The target is a bacterial periplasmic mercury ion-binding protein: MKHLIVAATVFLLSTASAWAGPKNTTLNVSNMTCATCPITVRQALTKVKGVTRAVVDFEKKQATVTFDDAQTNVAALVKATTDAGYPSTVAPADKK

The starting binder is a 124-residue nanobody: QVQLQESGGGLVQAGGSLRLSCTTSGFTPGFYADSWFRQAPGEEREFVGEIITGFGITRYADSVKGRFTISRDNAKNTFYLQMNSLKTEDTAVYYCARESAYGWSRNGNPDAPWGQGTQVTVSS

Predicted starting complex, target first:
């Protein structure tokens, strides 16, 4: 006699992805006084793992950075510009 | 009208060398990042390196640093990618692009002008 017990194993695929969408921050980098200064700041920021875009506005003395917050954070971005010789701060109250 | 044209692609054995050229035309005067990107089938386009016009400042992706060199001939409006110690994983279509020197994107700026691409194939 064969007793077939069919255990219906329901695999609930958890699709709860840790969604780490791109984040944006603006840094104030007021030490940029020369034409090559924005290039140095941009290159320092883009070396940080997780940065996907960086744009420096020389006239406003600001850097806008797009990054993956699963890989990096704003403190690391501030450190990167500071280590390159360009101390920065997070711009207050980013607008929507 | 702005244009970029790549040339110099081809088939090369692993460990070999190849030089790519990109000729630019029609751009207004300014500081640009003259960049190389590459894309293998089924992969995202990736940054290879850049040279900044006027200043000659260079930067390279970690995967090619020490093997690839970018240079520029201002008189010819041409910049180059010298690829040495080639590996099979360097096989891709190579694109040149130009963007403002103050901006950078990992996959390249889709709004920036691009060349048509040149195939580089590295055989084992």
């Amino acid at each position: 006699m064969k007793h077939l017990i069919v255990a219906a194993t329901v695999f609930l695929l958890s699709t709860a992805s840790a969604w780490a969408g791109p984040k944006n921050t603006t840094l104030n980098v007021s030490n940029m006084t020369c034409a090559t200064c924005p290039i140095t700041v941009r290159q320092a920021l883009t070396k940080v793992k997780g940065v996907t875009r960086a744009v420096v506005d020389f006239e406003k003395k600001q850097a806008t950075v797009t990054f993956d917050d699963a890989q990096t954070n704003v403190a690391a971005l501030v450190k990167a510009t500071t280590d390159a010789g360009y101390p920065s701060t997070v711009a207050p109250a980013d607008k929507k | 009208q702005v244009q970029l044209q790549e040339s110099g692609g081809g088939l090369v054995q692993a460990g070999g060398s190849l030089r790519l050229s990109c000729t630019t035309s029609g751009f207004t005067p300014g500081f640009y990042a003259d960049s190389w990107f590459r894309q293998a089938p089924g992969e995202e386009r990736e940054f290879v390196g850049e040279i900044i016009t006027g200043f000659g400042i260079t930067r390279y992706a970690d995967s090619v640093k020490g093997r690839f060199t970018i240079s520029r001939d201002n008189a010819k409006n041409t910049f180059y990618l010298q690829m040495n110690s080639l590996k099979t994983e360097d096989t891709a279509v190579y694109y040149c692009a130009r963007e403002s020197a103050y901006g950078w994107s990992r996959n390249g700026n889709p709004d920036a002008p691009w060349g048509q691409g040149t195939q580089v194939t590295v055989s084992s």

Residues are numbered sequentially along each chain, not by an antibody scheme. The site on the target comprises a helix bearing T36, P38, I39, R42, Q43 and T46, a neighboring strand from T52 to V56, and the flanking A35, V51 and F58. The binder's CDR2 meets the helix, with E50 forming a salt bridge to target R42, while CDR3 touches both helix and strand.

All structures and outcomes here are computed predictions, and no binding has been measured. Each design is made from, and compared with, the best one so far, called the parent.

## Design 1: R59->S + W104->Y

Binder R59 hydrogen-bonds to target T46 and rests against Q43, near the like-charged R42. Binder W104 lies against target R42, T46 and T52 and shares a backbone hydrogen bond with A54. In the R59->S + W104->Y variant, the predicted bond with the target is far weaker than in the parent.

Serine only grazes target Q43, and tyrosine keeps the backbone bond but loses T52. Either smaller side chain could be responsible, and neither is kept.

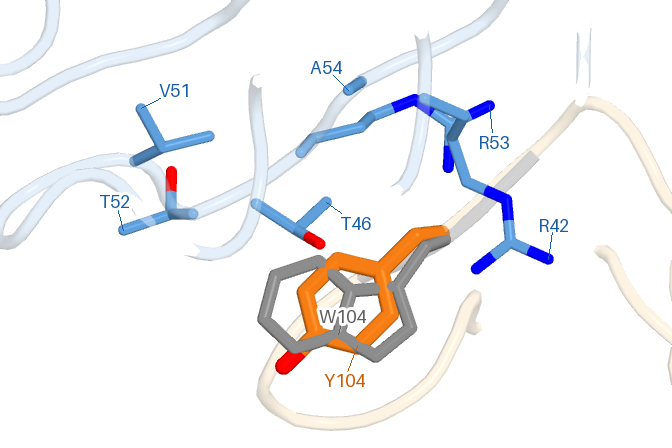
W104->Y beside target R42, T46, V51, T52, R53 and A54, with the old side chain gray, the new one orange and target residues blue. Each close-up shows one of several predicted models, with close polar atoms joined by dashes; only those that persist from model to model count as bonds in the text.

## Design 2: F31->V + A101->D

Binder F31, in CDR1, brushes target A35. Binder A101, in CDR3, sits against target I39 and hydrogen-bonds through its backbone to R42. In the model, F31->V + A101->D appears to impair binding severely.

Both A101 contacts vanish, V31 makes no lasting contact, and binder Y102 loses its hydrogen bonds to target A35 and V56 and its packing with F58. A charge beside the hydrophobic target I39 may displace the loop, although the valine could contribute. The pair is dropped.

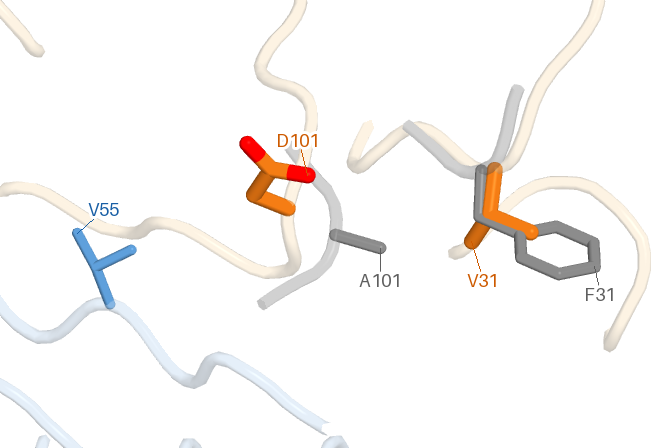
A101->D and F31->V with target V55, the old binder superimposed on the new pose.

## Design 3: G103->S + R106->K

In CDR3, G103 lightly touches target R42, A54 and V55, while binder R106 meets target T52 through packing and a backbone hydrogen bond. In simulations of the complex, this variant is predicted to bind more favorably than the parent, and both mutations are carried forward.

The new residues make the same contacts as the old, and binder E99 loses its salt bridge to target R53, so the contacts do not explain the gain. Serine may restrain a loop that glycine leaves flexible.

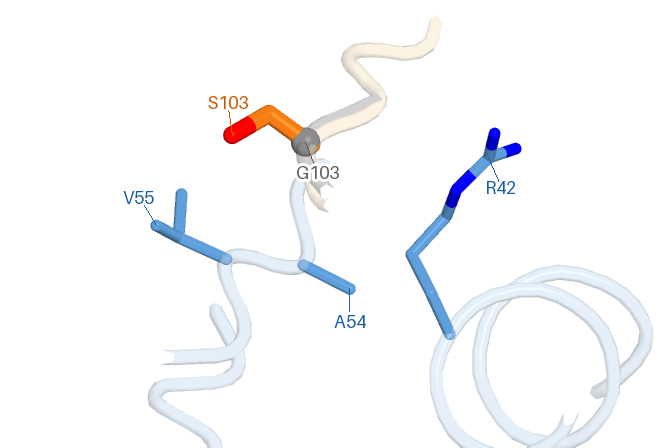
G103->S with target R42, A54 and V55.

## Design 4: I57->N + A101->Q

Binder I57, in CDR2, skims target I39 and Q43, and binder A101 contacts target I39 and R42. For I57->N + A101->Q, the predicted binding verdict is unfavorable, and the parent stands.

Both replacements preserve these contacts. Polar amides may be poor neighbors for target I39, but their separate effects are unresolved.

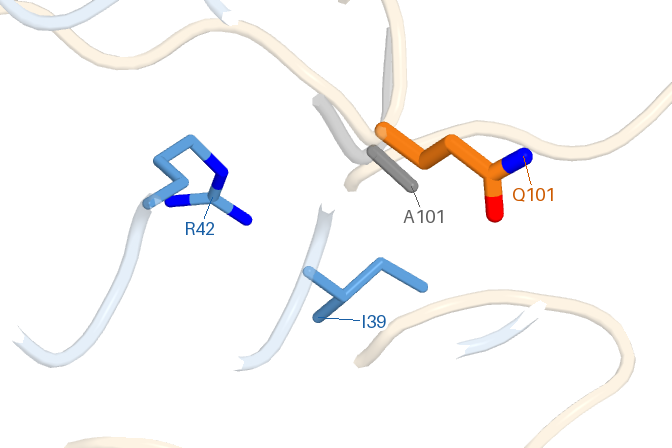
A101->Q with target I39 and R42.

## Design 5: N109->D

Binder N109, in CDR3, makes only glancing contact with target R53. The computed call on N109->D is no difference.

Aspartate forms no salt bridge with that arginine, or any steady target contact, although binder S103 and S105 now lean on target V55 and R53, respectively. The charge probably lies too far out to help and is not adopted.

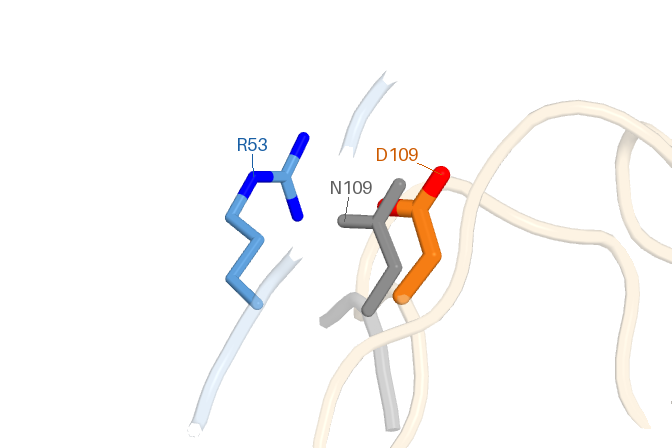
N109->D with target R53.

## Design 6: A112->L

Binder A112, late in CDR3, has no persistent contact with the target. With A112->L, the binder is predicted to grip the target better, and this design becomes the parent.

Leucine also stays clear of the target, so no contact accounts for the result. Its larger hydrophobic side chain might support the loop from within the nanobody.

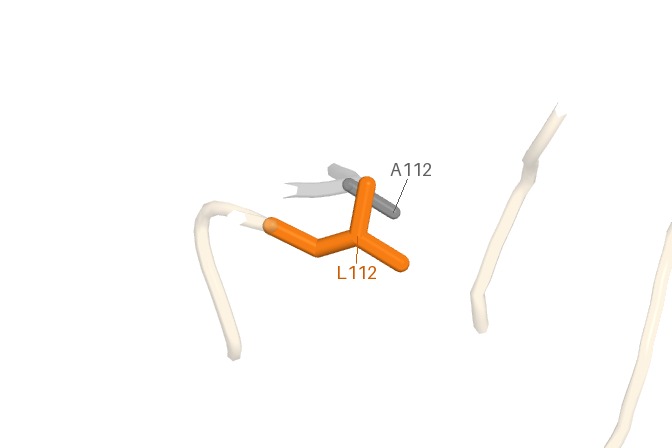
A112->L, with no target residue near enough to draw.

## Design 7: A101->G

This mutation removes the methyl group of binder A101, which lies against target I39. In the A101->G variant, the modelled bond with the target is about as strong as in the parent.

Glycine loses that packing but retains the backbone hydrogen bond to target R42. Binder R59 loses its bond to target T46, and binder S105 trades its bond to target R53 for packing. The methyl seems dispensable, but with no gain, alanine stays.

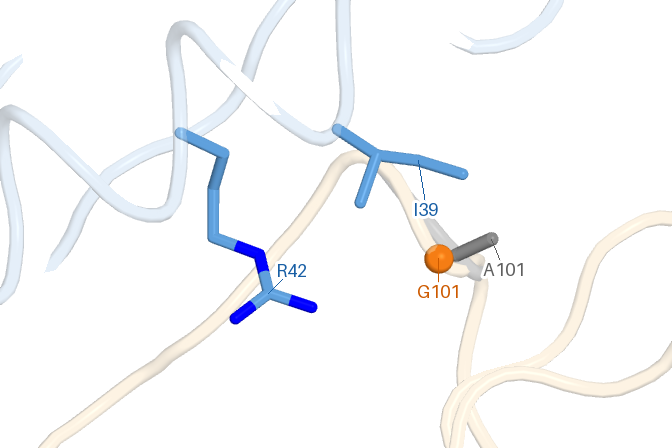
A101->G with target I39 and R42.

## Design 8: T58->P + W104->Y

Binder T58, in CDR2, has no steady target contact, whereas binder W104 spans target R42, T46 and T52 and bonds to A54. T58->P + W104->Y appears to have essentially no effect on predicted binding, and neither is retained.

Tyrosine keeps all those contacts here. Binder F31 gains packing with target T36 and I39, binder S103 gains a backbone bond to target R42, and binder Y102 leaves target F58. Gains and losses may cancel, so tyrosine alone is not shown to be harmless.

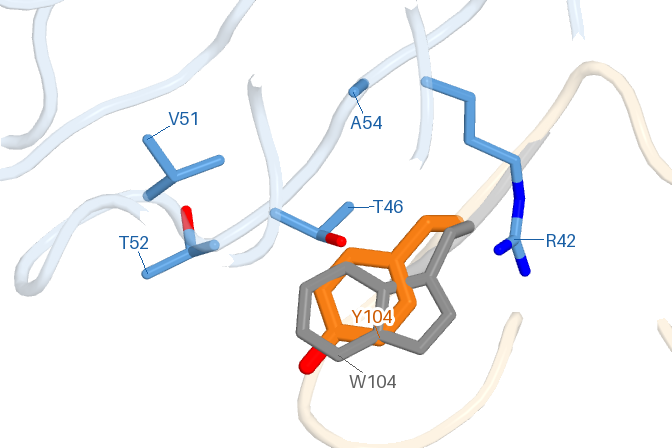
W104->Y with target R42, T46, V51, T52 and A54.

## Design 9: S105->G

Binder S105, in CDR3, hydrogen-bonds to target R53. In simulations, the S105->G variant is predicted to bind about as favorably as the parent, which is kept.

Glycine loses the bond and only brushes target T52 and R53. The bond probably contributes little, as is common where water can satisfy the same groups.

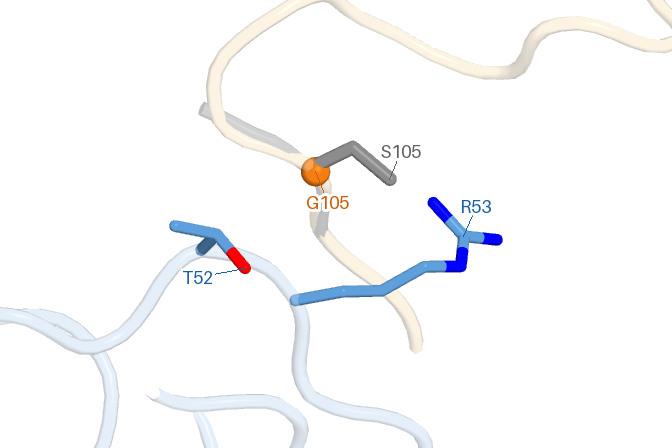
S105->G with target T52 and R53.

## Design 10: Y102->I

Binder Y102, in CDR3, nestles among target P38, I39, V56 and F58 and hydrogen-bonds to the backbones of A35 and V56. For Y102->I, the computed verdict is strongly unfavorable, so tyrosine stays.

Isoleucine retains only the packing with target P38 and the backbone bond to V56. Binder I52 loses target I39, and binder S105 its bond to target R53, while binder F31 and S103 gain helix contacts. A branched aliphatic side chain apparently cannot fill the space that a flat ring occupies.

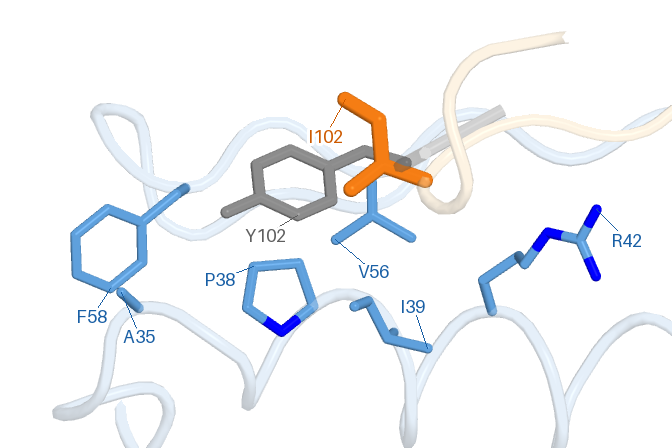
Y102->I with target A35, P38, I39, R42, V56 and F58.

## Design 11: W104->T

A small polar residue replaces binder W104, which covers target R42, T46 and T52. The predicted call on W104->T is worse, and it is discarded.

Threonine keeps target R42, T46 and the backbone bond to A54 but misses T52. Binder R59 loses its bond to target T46, while binder S103 gains packing with target V55. Threonine is probably too small to bridge helix and strand as the indole does.

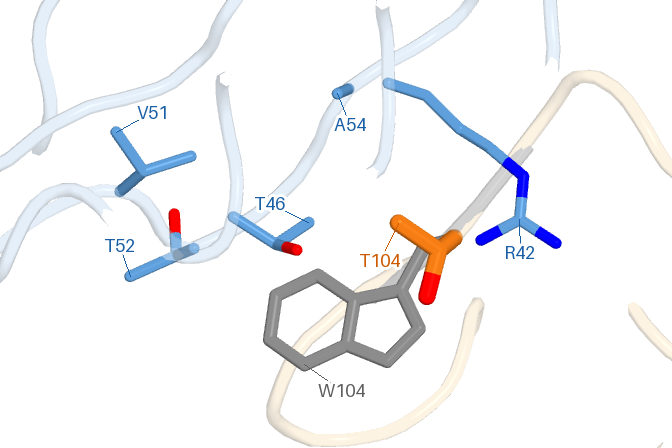
W104->T with target R42, T46, V51, T52 and A54.

## Design 12: K106->R

This mutation restores the starting arginine where binder K106 rests on target T52 and pairs with its backbone. With K106->R, the binder is expected to grip the target about the same, and lysine remains.

Arginine makes the same contacts, so either long, basic side chain seems to serve. This points to G103->S as the likelier source of the gain in design 3.

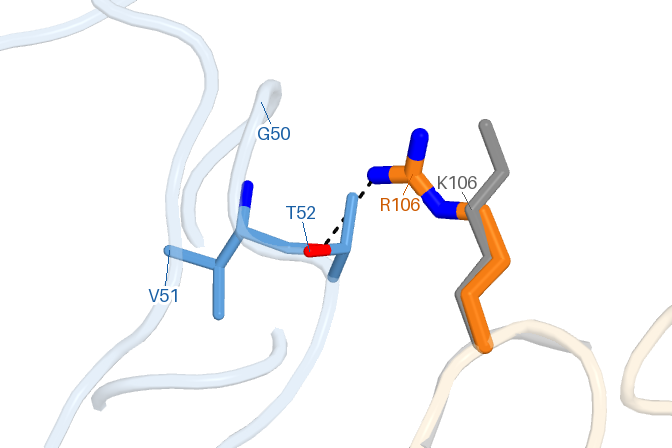
K106->R with target G50, V51 and T52.

## Design 13: A33->V

Binder A33, in CDR1, just reaches target R42. In the A33->V variant, the predicted bond with the target is weaker than in the parent, so alanine is kept.

Valine touches target R42 just as lightly, and binder F31 and S103 gain helix contacts, which leaves the loss unexplained. The branched side chain may crowd nearby binder residues.

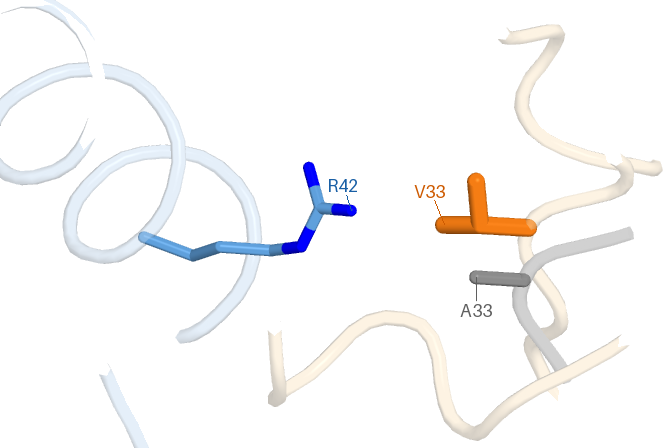
A33->V with target R42.

## Design 14: I52->S + P110->G

Binder I52, in CDR2, presses against target I39, while binder P110, in CDR3, has no stable target contact. I52->S + P110->G appears to impair modelled binding, and the pair is set aside.

Serine scarcely reaches target I39, and glycine makes no steady contact. The cost could come from lost hydrophobic packing, a looser CDR3, or both.

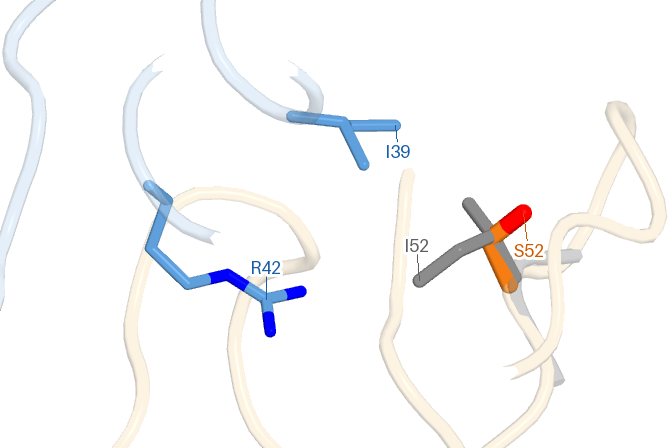
I52->S with target I39 and R42.

## Design 15: A101->F + W104->Y

Binder A101 contacts target I39 and R42, and binder W104 contacts target R42, T46, T52 and A54. In simulations, this variant is predicted to bind far less favorably than the parent, and it is dropped.

Phenylalanine keeps the alanine's contacts, but Y104 loses target T52. Binder Y102 loses target I39 and its bond to A35, which binder F55 now touches. A bulky residue at 101 may push Y102 aside, although that mutation is not isolated here.

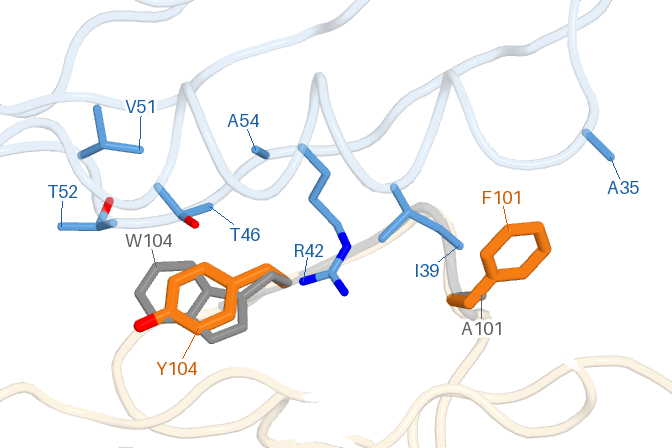
W104->Y and A101->F with target A35, I39, R42, T46, V51, T52 and A54.

## Design 16: S103->G + W104->Y

Binder S103 grazes target R42, A54 and V55, and the adjacent W104 bridges the target's helix and strand. For S103->G + W104->Y, the predicted verdict is unfavorable, and the parent is unchanged.

Glycine forms a backbone hydrogen bond to target R42, and tyrosine adds target R53 to the tryptophan's contacts. These contacts offer no reason for the decline, which might reflect added flexibility or the smaller ring.

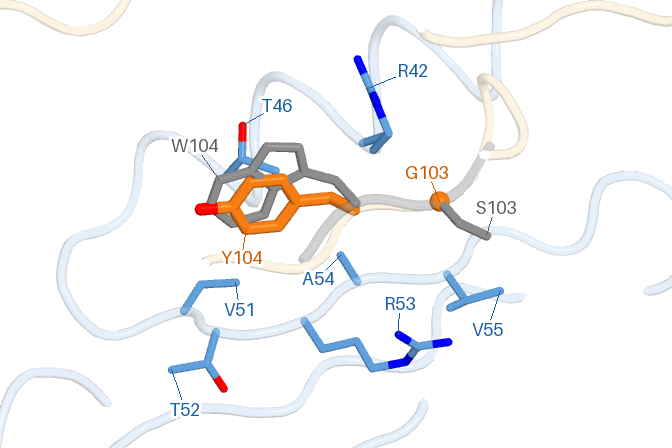
W104->Y and S103->G with target R42, T46, V51, T52, R53, A54 and V55.

## Design 17: Y102->H

Histidine replaces binder Y102, which contacts target A35, P38, I39, V56 and F58. The computed call on Y102->H is no difference, and it is not adopted.

Histidine keeps target P38 and V56, including the backbone bond, but loses the rest. Binder S103 gains a bond to target R42, and binder S105 shifts from bonding to packing with target R53. Set beside isoleucine, this suggests that a flat ring reaching target V56 matters more than the tyrosine hydroxyl.

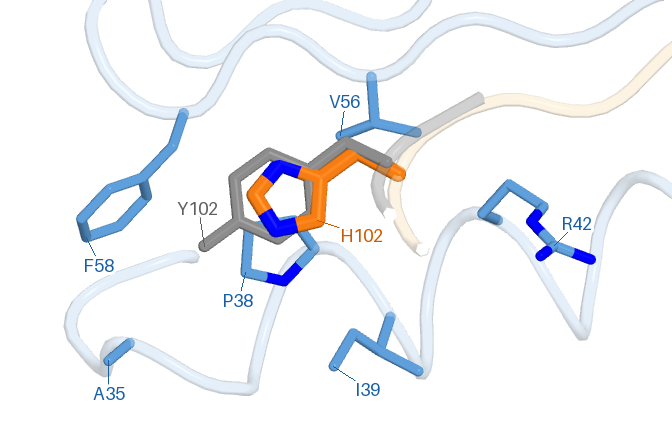
Y102->H with target A35, P38, I39, R42, V56 and F58.

## Design 18: F55->Q

Binder F55, in CDR2, lies against target T36 and I39. With F55->Q, the binder is predicted to grip the target better, and the mutation joins the parent.

Glutamine only skims these residues, and binder F31 settles onto them instead. Binder S103 gains a backbone bond to target R42, while binder Y102 loses target F58 and binder S105 its bond to target R53. The same F31 and S103 contacts arise in designs that do not improve, so they are not a sufficient explanation. A polar side chain may simply suit this edge of the site.

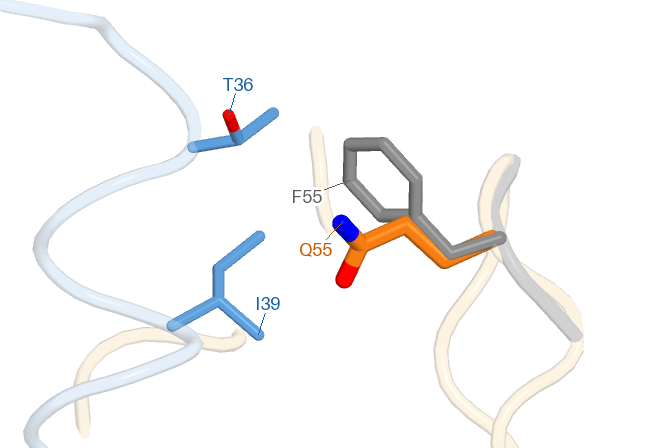
F55->Q with target T36 and I39, the old binder superimposed on the new pose.

## Design 19: W104->Y

In this parent, binder W104 covers target R42, T46, V51 and T52 and pairs with the backbone of A54. In the W104->Y variant, the predicted bond with the target is weaker than in the parent, so tryptophan stays.

Tyrosine loses only target V51, and binder S105 stops packing against target R53. With the mutation now isolated, the broader indole appears to fit better, although design 8 suggests that the cost depends on context.

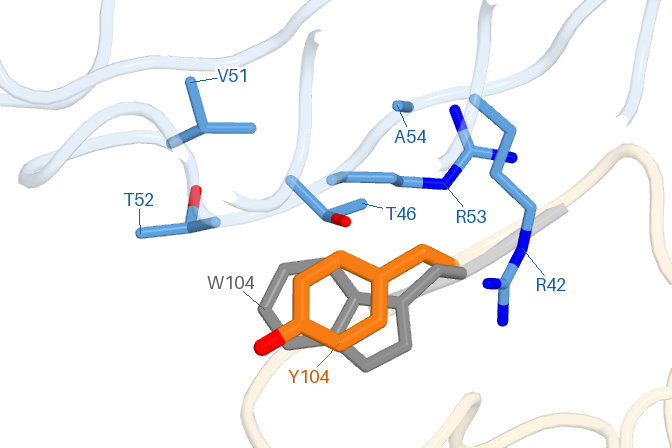
W104->Y with target R42, T46, V51, T52, R53 and A54.

## The resulting binder

Design 18 is the best overall, carrying F55->Q + G103->S + R106->K + A112->L. It is predicted to bind far better than the starting nanobody, with a confidently modelled interface.

Its sequence is: QVQLQESGGGLVQAGGSLRLSCTTSGFTPGFYADSWFRQAPGEEREFVGEIITGQGITRYADSVKGRFTISRDNAKNTFYLQMNSLKTEDTAVYYCARESAYSWSKNGNPDLPWGQGTQVTVSS

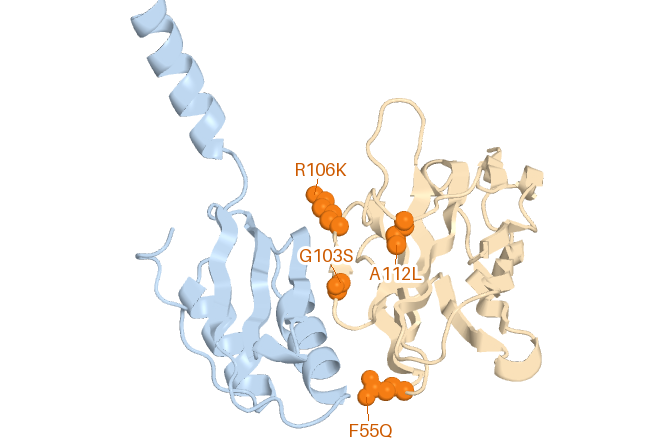
The whole final complex, with the target pale blue, the binder pale orange and side chains that differ from the start as orange spheres.

## What this target wants from a binder

The predictions favor a CDR3 whose backbone at 102, 104 and 106 hydrogen-bonds to target V56, A54 and T52, with two aromatic side chains carrying much of the packing. Binder position 102 needs a flat ring, tyrosine or histidine, against target P38 and V56. Position 104 does best with tryptophan spanning helix and strand.

Around these, the model favors alanine or glycine at binder 101, probably serine at 103, and either lysine or arginine at 106. It also prefers glutamine to phenylalanine at 55 and leucine to alanine at 112, despite little or no direct contact. Along the helix, binder F31 and I52 cover target I39, binder E50 pairs with target R42, and binder R59 bonds to target T46, though none of these four is tested alone.

The predictions argue against isoleucine at binder 102, smaller residues at 104 and valine at 33. On the evidence of paired mutations only, they also discourage bulk or charge at 101 and serine at 52 or 59. Polar contacts with target R53 appear to offer little.